Student: The target is UPF0102 protein DEU29_10843 from Idiomarinaceae, and the sequence shown may be one domain of it: MSKKAKGNRGEERAAAFLVENGLRIAARNFRIDGGEIDIVATSPAMFIFVEVKFRSEGSYIDALERISPAQTARIRFTAQHYLLQHGLNQHQLRLRFDVITITGPNADLYWLKDAF
The binder is a nanobody, and this is its starting sequence: EVQLVESGGGLVQPGGSLRLSCAASGYTFSPDVMGWYRQAPGKGREFVAAINIEGFTGYADSVKGRFTISRDNSKNTVYLQMNSLRAEDTAVYYCAALRSRGTIVFYWGQGTQVTVSS

The two are predicted to dock like this:
């Protein structure tokens, strides 16, 4: 998770946006030693693990920016731990990793599905 | 059919060491993550340690520095080296495995007893 988004109104905005788009928020700021997930969202078909990032102004190209391989590995591990911790009775769901960026002076929101 | 078989539990004195093993059989692919949970009498199941197929590890605060998780992907086996054992570590230890690529699938072992007592 990006520390820049934690405790930010941007994370609240991202969560509200996901709900408006039909997802349920299962957890926020989920932490283990070794990683953190900003938002865990669900639909009937999947778990969606969301990283919220703040971007410098004027950088809409950064909506496609990839986070580092080390950061993605930590996020994947944290998601796997989340799934184990909740002891799911249902094994048919899929998982997806999304990025939401909030960019520029106008706080434009971009939702990059299946980002990594 | 995938089965997880734990071994290595037993009785040990405080300050002692044990090494737990868990082998996954019936798998054609290595699990994405393997790990250990424990359950003491009258308590809920708690996370101990996990390691994913890429070697990334995580530990509960209560065991960090004392326990080390490792895995042998060629054998689909995970190990928990437990050092400096305390009475509070007494529990049934469960192996867990997760396949998270595609459809999510969980596997749990039957558990192995670890008892730390004078």
């Amino acid at each position: 998770m990006s520390k820049k988004a934690k405790g930010n109104r941007g994370e609240e905005r991202a969560a509200a946006f996901l709900v408006e788009n039909g997802l349920r928020i299962a957890a926020r700021n989920f932490r283990i030693d070794g990683g953190e997930i900003d938002i865990v969202a669900t639909s009937p078909a999947m778990f969606i693990f969301v990283e919220v990032k703040f971007r410098s102004e004027g950088s809409y190209i950064d909506a496609l920016e990839r986070i580092s391989p080390a950061q993605t590995a930590r996020i994947r591990f944290t998601a796997q731990h989340y799934l184990l911790q909740h002891g799911l009775n249902q094994h048919q769901l899929r998982l997806r990793f999304d990025v939401i960026t909030i960019t520029g002076p106008n706080a434009d929101l971009y939702w990059l599905k299946d980002a990594f | 059919e995938v089965q997880l078989v734990e071994s290595g539990g037993g009785l040990v004195q405080p300050g002692g060491s044990l090494r737990l093993s868990c082998a996954a059989s019936g798998y054609t692919f290595s699990p994405d993550v393997m790990g250990w949970y424990r359950q003491a009498p009258g308590k809920g199941r708690e996370f101990v340690a996990a390691i994913n197929i890429e070697g990334f590890t995580g530990y509960a605060d209560s065991v960090k520095g004392r326990f080390t998780i490792s895995r042998d992907n060629s054998k689909n086996t995970v190990y928990l080296q437990m050092n400096s054992l305390r009475a509070e570590d007494t529990a049934v230890y469960y192996c867990a495995a997760l396949r998270s690529r595609g459809t999510i699938v969980f596997y749990w072992g039957q558990g192995t007893q670890v008892t730390v007592s004078s």
Which part of the target does it cover?

Tutor: Mostly one helix face, from Ala73 to Gln85, plus a strand at Arg94 and Leu95 and loops around Asp33 and Leu88 to Leu93. Leucines and Phe77 make much of it greasy, while Arg76, His81 and Asp33 add polar or charged spots. In the starting model, the binder's CDR1 and CDR2 lie over the helix, CDR3 reaches the leucines and the strand, and framework Lys64 forms a salt bridge with target Asp33. Binder numbers simply count along the chain. Every structure and outcome here is a computer estimate drawn from modelled interfaces; nothing has been measured.

Student: Trial 1 is Leu98Asn/Ser100Asn, both in CDR3. Leu98 rests against target Gln80, Leu83 and Leu84, and Ser100 grazes Gln80 and Leu95. What happens?

Tutor: The pair is predicted to be harmful, so the starting design remains the parent. The model settles on no reliable arrangement, so new contacts can't be read. A likely reason is that polar asparagine suits the two leucines less well than Leu98 does.

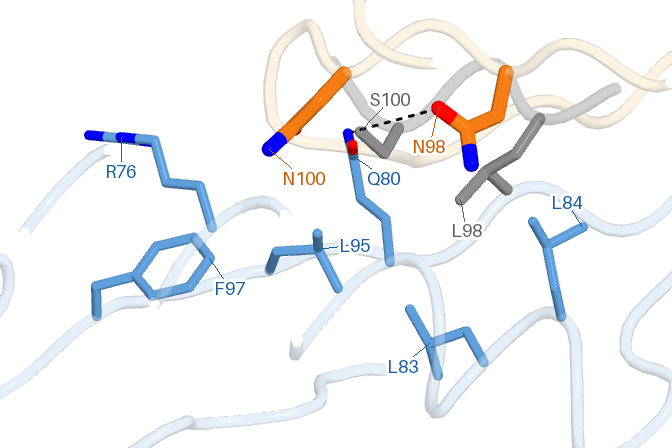
Leu98Asn/Ser100Asn near target residues Gln80, Leu83, Leu84 and Leu95, with the old side chains gray, the new ones orange and the target blue. Here and below, any dashes link polar atoms that lie close in one sampled model; only those that persist from model to model count as bonds in the text.

Student: Trial 2 is Asp32Leu/Ser100Pro. Asp32, in CDR1, only grazes Gln80, and Ser100 grazes Gln80 and Leu95. Do such light contacts leave room for change?

Tutor: Not here: this combination is also predicted to be harmful, and the parent stays. Again the modelled placement is too uncertain to interpret. Proline's rigidity may disturb the CDR3 loop, though the two replacements can't be separated.

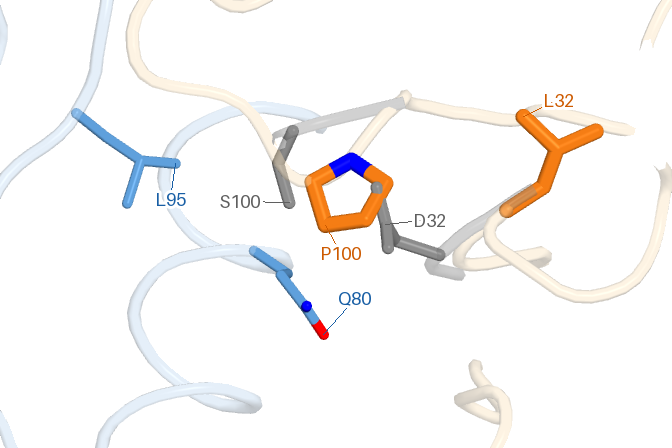
Asp32Leu/Ser100Pro laid onto the earlier design's pose, with target residues Gln80 and Leu95.

Student: Trial 3 is Ala97Arg/Gly102Ser in CDR3. Ala97 lightly meets Leu84, while Gly102 skims Leu93, Arg94 and Leu95. Does added size help?

Tutor: A harmful effect is predicted, and the parent is kept. No dependable contacts emerge for either new residue. One plausible problem is the bulky, charged arginine arriving beside greasy Leu84.

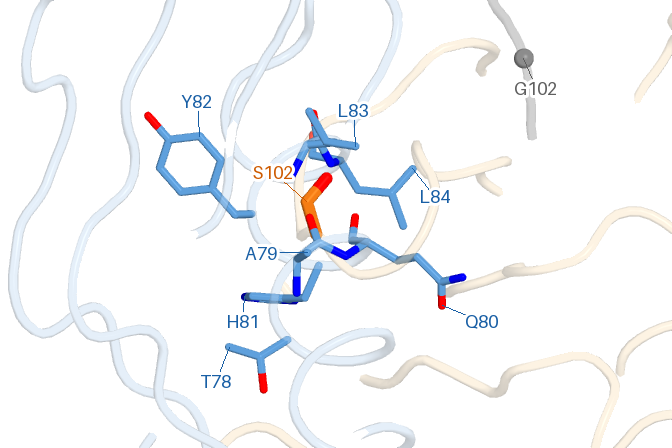
Gly102Ser laid onto the earlier design's pose, with target residues including Gln80, Leu83 and Leu84.

Student: Trial 4 is Gly58Tyr/Tyr59Arg, at the end of CDR2. Gly58 lightly touches Asp33 and Phe77, and Tyr59 lightly touches Asp33. Arginine would face an acidic residue there.

Tutor: Even so, the prediction is harmful, and the parent is unchanged. The model gives no trustworthy view of the new contacts, so a favorable charge pairing can't be confirmed. Replacing glycine, which has no side chain, with large tyrosine may cause crowding.

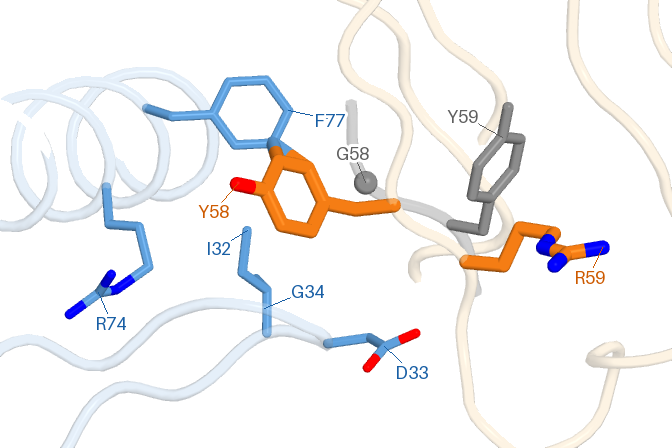
Gly58Tyr/Tyr59Arg near target residues Asp33, Gly34, Arg74 and Phe77.

Student: Trial 5 is Phe56Glu/Gly102Glu. Phe56, in CDR2, lies against Ala73, Arg74 and Phe77; Gly102, in CDR3, skims Leu93, Arg94 and Leu95. Could two acids exploit the arginines?

Tutor: Apparently not: the pair is predicted to be harmful, and the parent holds. No firm arrangement is available to show a new salt bridge. Exchanging greasy Phe56 for a charged residue probably costs contact with Phe77 and Ala73.

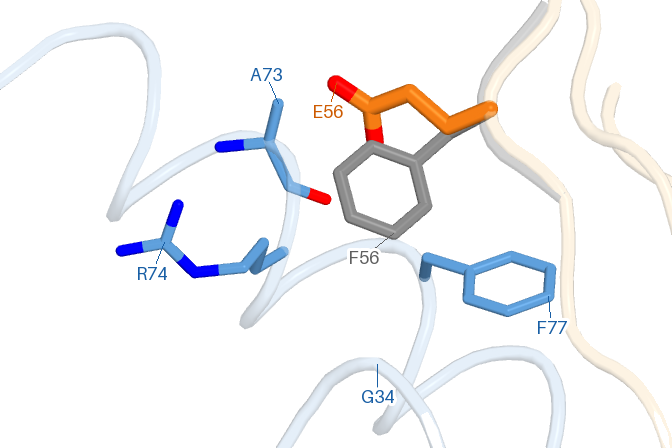
Phe56Glu laid onto the earlier design's pose, with target residues Gly34, Ala73, Arg74 and Phe77.

Student: Trial 6 is Val33Tyr/Ala96Ile. Val33, in CDR1, sits on Gln80 and Leu84, while Ala96, at the start of CDR3, just reaches Leu84. Both side chains grow.

Tutor: Together they are predicted to be very helpful, and both are carried into the new parent. Tyr33 now covers Phe77, Gln80, His81 and Leu84 and hydrogen-bonds to His81; Ile96 rests firmly on Leu84. Elsewhere, binder Glu54 meets Ala73 and forms a salt bridge with Arg76, and Ser100 settles on Leu95. The larger side chains probably fill more of the greasy surface, but this trial doesn't divide the credit.

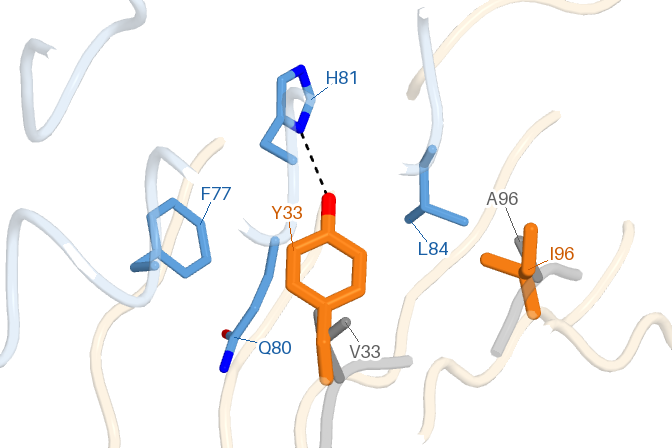
Val33Tyr/Ala96Ile near target residues Phe77, Gln80, His81 and Leu84.

Student: Trial 7 is Tyr33His alone. Tyr33 has those four neighbors and the hydrogen bond to His81. Histidine is also a ring that can hydrogen-bond, so is it a fair substitute?

Tutor: It is predicted to be strongly harmful, so Tyr33 stays in the parent. The histidine version has no reliable modelled placement. As a single replacement, it does point to position 33 itself: histidine's smaller, more polar ring probably covers the greasy patch less well.

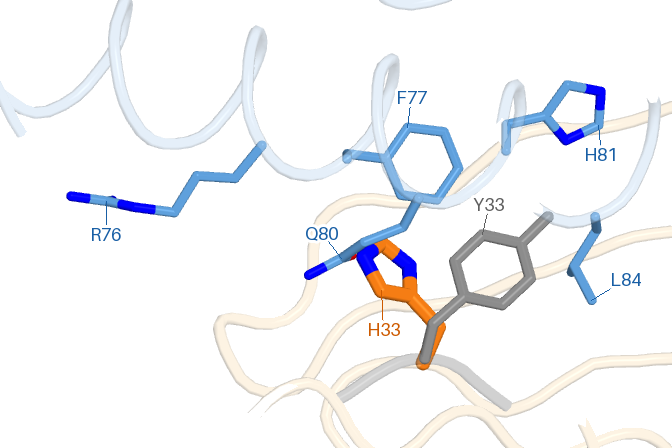
Tyr33His laid onto the earlier design's pose, with target residues Phe77, Gln80, His81 and Leu84.

Student: Trial 8 is Tyr33Pro/Phe106Arg. Tyr33 has the same contacts as before, and Phe106, late in CDR3, lies on Leu83, Leu84, Gly87 and Leu88.

Tutor: A strongly harmful result is predicted, and the parent stands. Neither new residue can be placed with confidence. Arginine's charge is probably a poor match for the leucines around Phe106, but Pro33 could account for some or all of the loss.

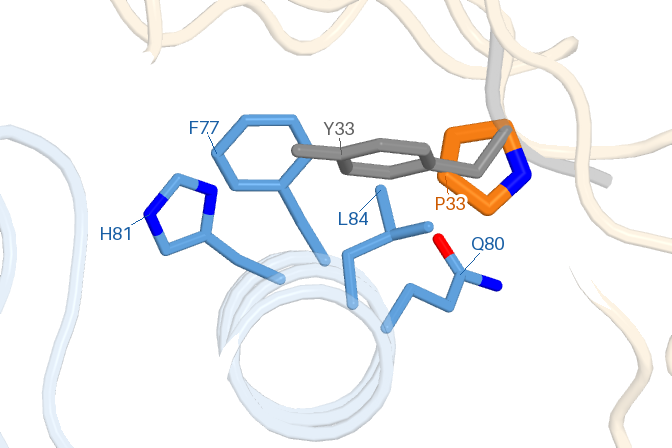
Tyr33Pro laid onto the earlier design's pose, with target residues Phe77, Gln80, His81 and Leu84.

Student: Trial 9 is Phe56Ile by itself. Phe56 still touches Ala73, Arg74 and Phe77. The ring goes, but the greasy character stays.

Tutor: This one is predicted to be helpful, and Ile56 enters the parent. Isoleucine meets the same three target residues, so the contacts don't explain the gain. They do show that the site accepts a greasy side chain without an aromatic ring.

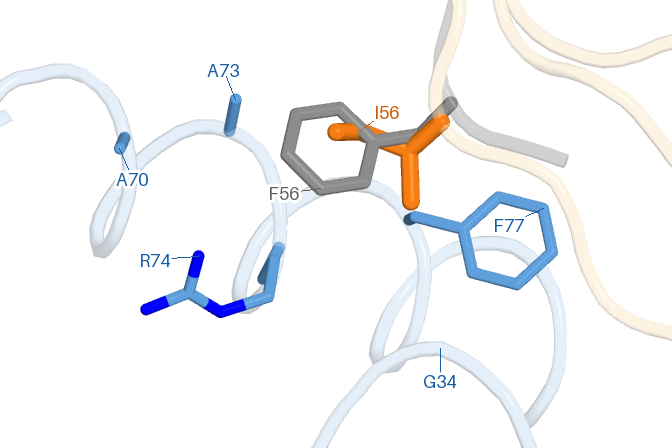
Phe56Ile near target residues Gly34, Ala73, Arg74 and Phe77.

Student: Trial 10 is Asp32Asn/Ile104Met. Asp32 grazes Gln80. Ile104, in CDR3, touches Leu83, Leu93 and Arg94, and its backbone hydrogen-bonds with that of Leu93.

Tutor: The prediction is strongly harmful, leaving the parent as it was. Asn32 still grazes Gln80, but Met104 moves to Gln80, Leu83 and Leu95 and loses the backbone pairing. Also gone are Asn52's hydrogen bond to Gln80, Glu54's salt bridge with Arg76 and Leu98's contact with Leu83. Long, flexible methionine may hold the strand-facing loop less well.

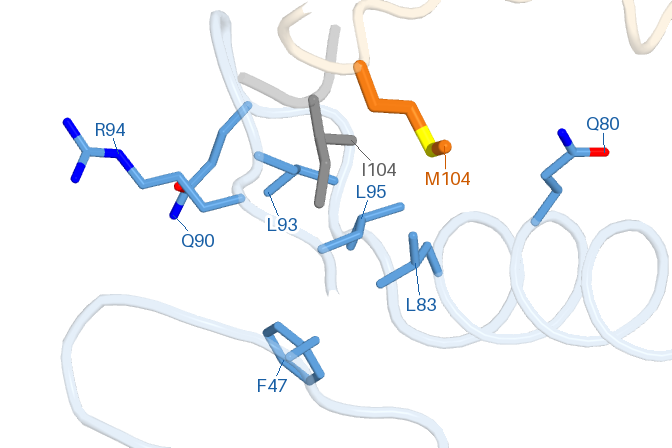
Ile104Met near target residues Gln80, Leu83, Leu93, Arg94 and Leu95.

Student: Trial 11 is Tyr33Trp. Tyr33 now covers Phe77, Gln80 and His81, with its hydrogen bond to His81. Tryptophan offers an even larger aromatic surface.

Tutor: Yet it is predicted to be strongly harmful, and the parent keeps tyrosine. Trp33 touches Phe77, Gln80, His81 and also Leu84, but the hydrogen bond disappears. Since contact is not lacking, the missing hydroxyl group is a reasonable suspect, perhaps along with the extra bulk.

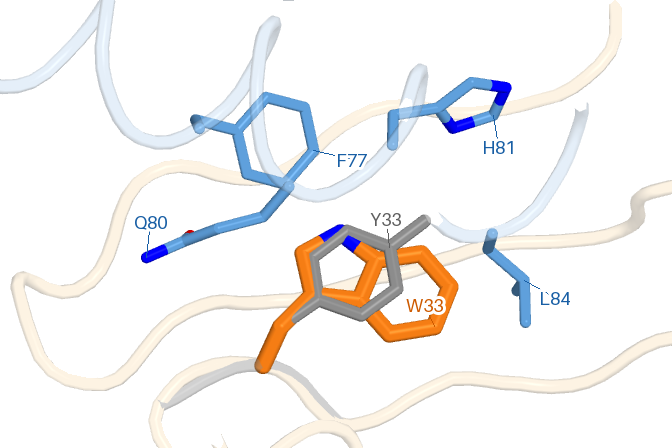
Tyr33Trp near target residues Phe77, Gln80, His81 and Leu84.

Student: Trial 12 is Ser100Arg/Phe106Val. Ser100 sits on Leu95, and Phe106 on Leu83, Leu84 and Gly87.

Tutor: Strong harm is predicted, and the parent remains. Arg100 keeps Leu95, but Val106 reaches only Leu84. Ile56 gains Gly34 and Leu98 exchanges Leu83 for Leu84, while Tyr37 loses Leu84 and Asn52 its hydrogen bond to Gln80. Valine is probably too small to replace phenylalanine's coverage, though Arg100 may contribute.

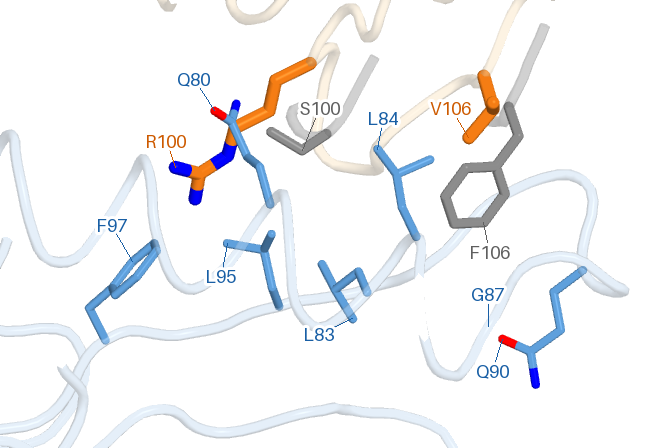
Ser100Arg/Phe106Val near target residues Leu83, Leu84, Gly87 and Leu95.

Student: Trial 13 is Ser100Arg/Ile104Leu. Ser100 touches Leu95; Ile104 touches Leu83, Leu93 and Arg94 and has the backbone pairing with Leu93. Leucine is about as greasy as isoleucine.

Tutor: The pair is nevertheless predicted to be strongly harmful, so the parent is retained. Leu104 keeps the backbone pairing but now touches only Leu95, and Arg100 merely grazes Leu95 and Phe97. Phe106 swaps Gly87 for Asn89, Leu98 leaves Leu83, and Asn52's hydrogen bond to Gln80 is lost. Leucine's different branching may fit less well, but Arg100 clouds the reading.

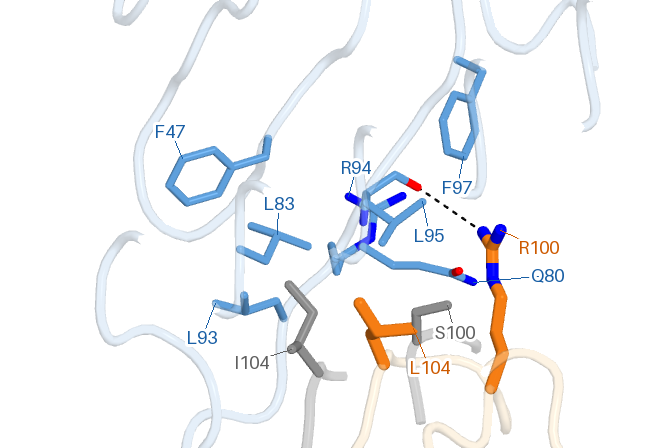
Ser100Arg/Ile104Leu near target residues Leu83, Leu93, Arg94 and Leu95.

Student: Trial 14 is Ser100Ala/Ile104Val, starting from those same contacts at both positions. Both side chains get a little smaller or simpler.

Tutor: The two are predicted to be helpful together, and both join the parent. Val104 touches Leu83, Leu93 and Leu95 and keeps the backbone pairing; Ala100 only brushes Leu95. Ile56 gains Gly34, while Leu98 gives up Leu83. Compact valine probably fits this spot, but the gain can't be assigned to either replacement.

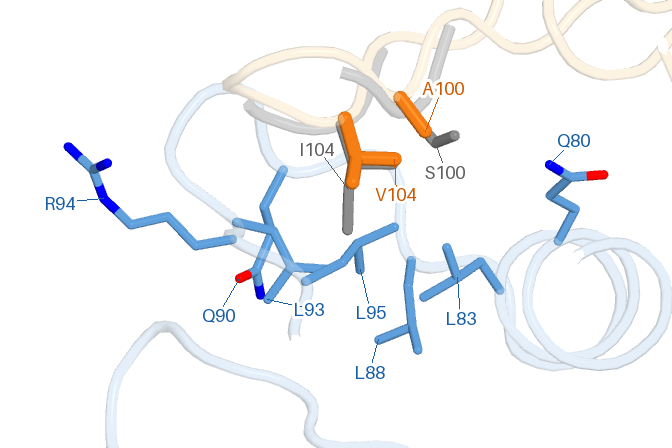
Ser100Ala/Ile104Val near target residues Leu83, Leu93, Arg94 and Leu95.

Student: Trial 15 is Tyr33Val/Ala100Ser, which restores the starting residue at both positions. Tyr33 contacts Phe77, Gln80, His81 and Leu84 and hydrogen-bonds to His81; Ala100 brushes Leu95.

Tutor: It is predicted to be strongly harmful, and the parent stays put. No dependable pose shows where the new residues go. Valine has neither tyrosine's ring nor its hydroxyl, which probably matters, though Ser100 changes too.

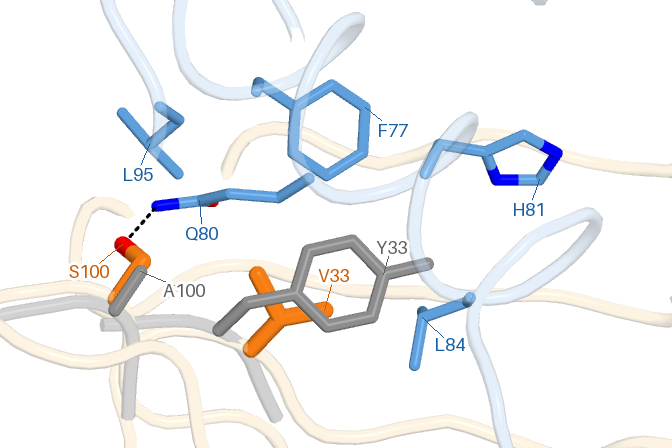
Tyr33Val/Ala100Ser near target residues Phe77, Gln80, His81, Leu84 and Leu95.

Student: Trial 16 is Thr103Leu/Val104Trp. Thr103 skims His91, Gln92 and Leu93, while Val104 holds Leu83, Leu93 and Leu95 and the backbone pairing with Leu93.

Tutor: Strong harm is the prediction, and the parent is not replaced. Leu103 rests on Gln92. Trp104 touches Gly87, and its side chain hydrogen-bonds to Leu93's backbone, but the former backbone pairing and leucine contacts are gone. Tryptophan is probably too large for valine's place.

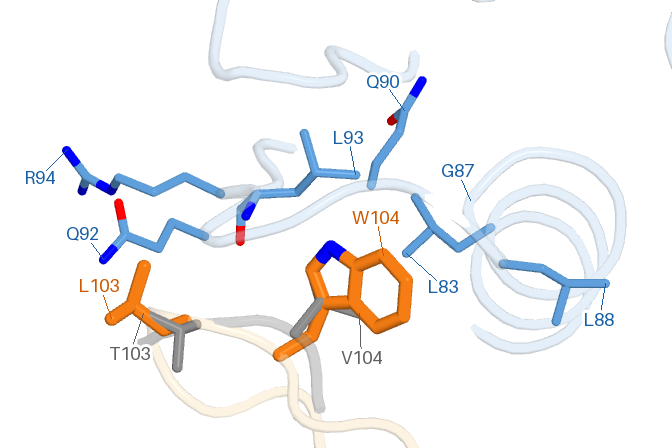
Thr103Leu/Val104Trp near target residues Leu83, Gly87, Gln92 and Leu93.

Student: Which design is the overall best?

Tutor: The parent formed in trial 14, carrying Val33Tyr, Ala96Ile, Phe56Ile, Ser100Ala and Ile104Val. It is predicted to be far better than the start, with a confidently modelled interface: EVQLVESGGGLVQPGGSLRLSCAASGYTFSPDYMGWYRQAPGKGREFVAAINIEGITGYADSVKGRFTISRDNSKNTVYLQMNSLRAEDTAVYYCIALRARGTVVFYWGQGTQVTVSS

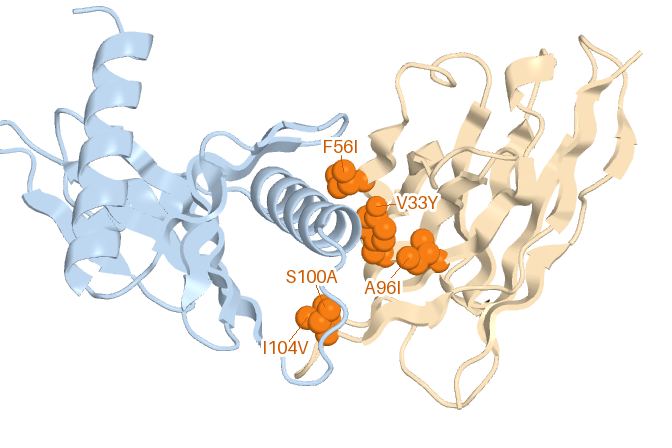
The whole complex, with the target pale blue, the binder pale orange and the side chains that differ from the start shown as orange spheres.

Student: So what does this target want from a binder?

Tutor: The predictions favor tyrosine at position 33, where it covers Phe77, Gln80, His81 and Leu84 and hydrogen-bonds to His81. Histidine and tryptophan each fail alone in the predictions; proline and valine fare badly in pairs.

At 56, they favor a greasy side chain against Ala73 and Phe77, with isoleucine ahead of phenylalanine. Glutamate does poorly, though alongside another replacement. At 104, compact valine or isoleucine looks best, keeping the backbone pairing with Leu93; methionine, leucine and tryptophan all appear in harmful pairs.

Keeping Phe106 over Leu83 and Leu84 is favored too, since arginine and valine there both come with strong predicted losses, again in pairs. Ile96 on Leu84 and small Ala100 belong to helpful pairs, so their own shares remain unknown. Leu98 is also best kept greasy, on the evidence of one pair.

Around this core, the model supports keeping Glu54 opposite Arg76 and Lys64 opposite Asp33, although neither was varied. What the predictions advise against is placing charge or excess bulk where CDR3 meets the leucines, or judging a replacement by its number of neighbors alone: Trp33 has plenty and still falls far behind.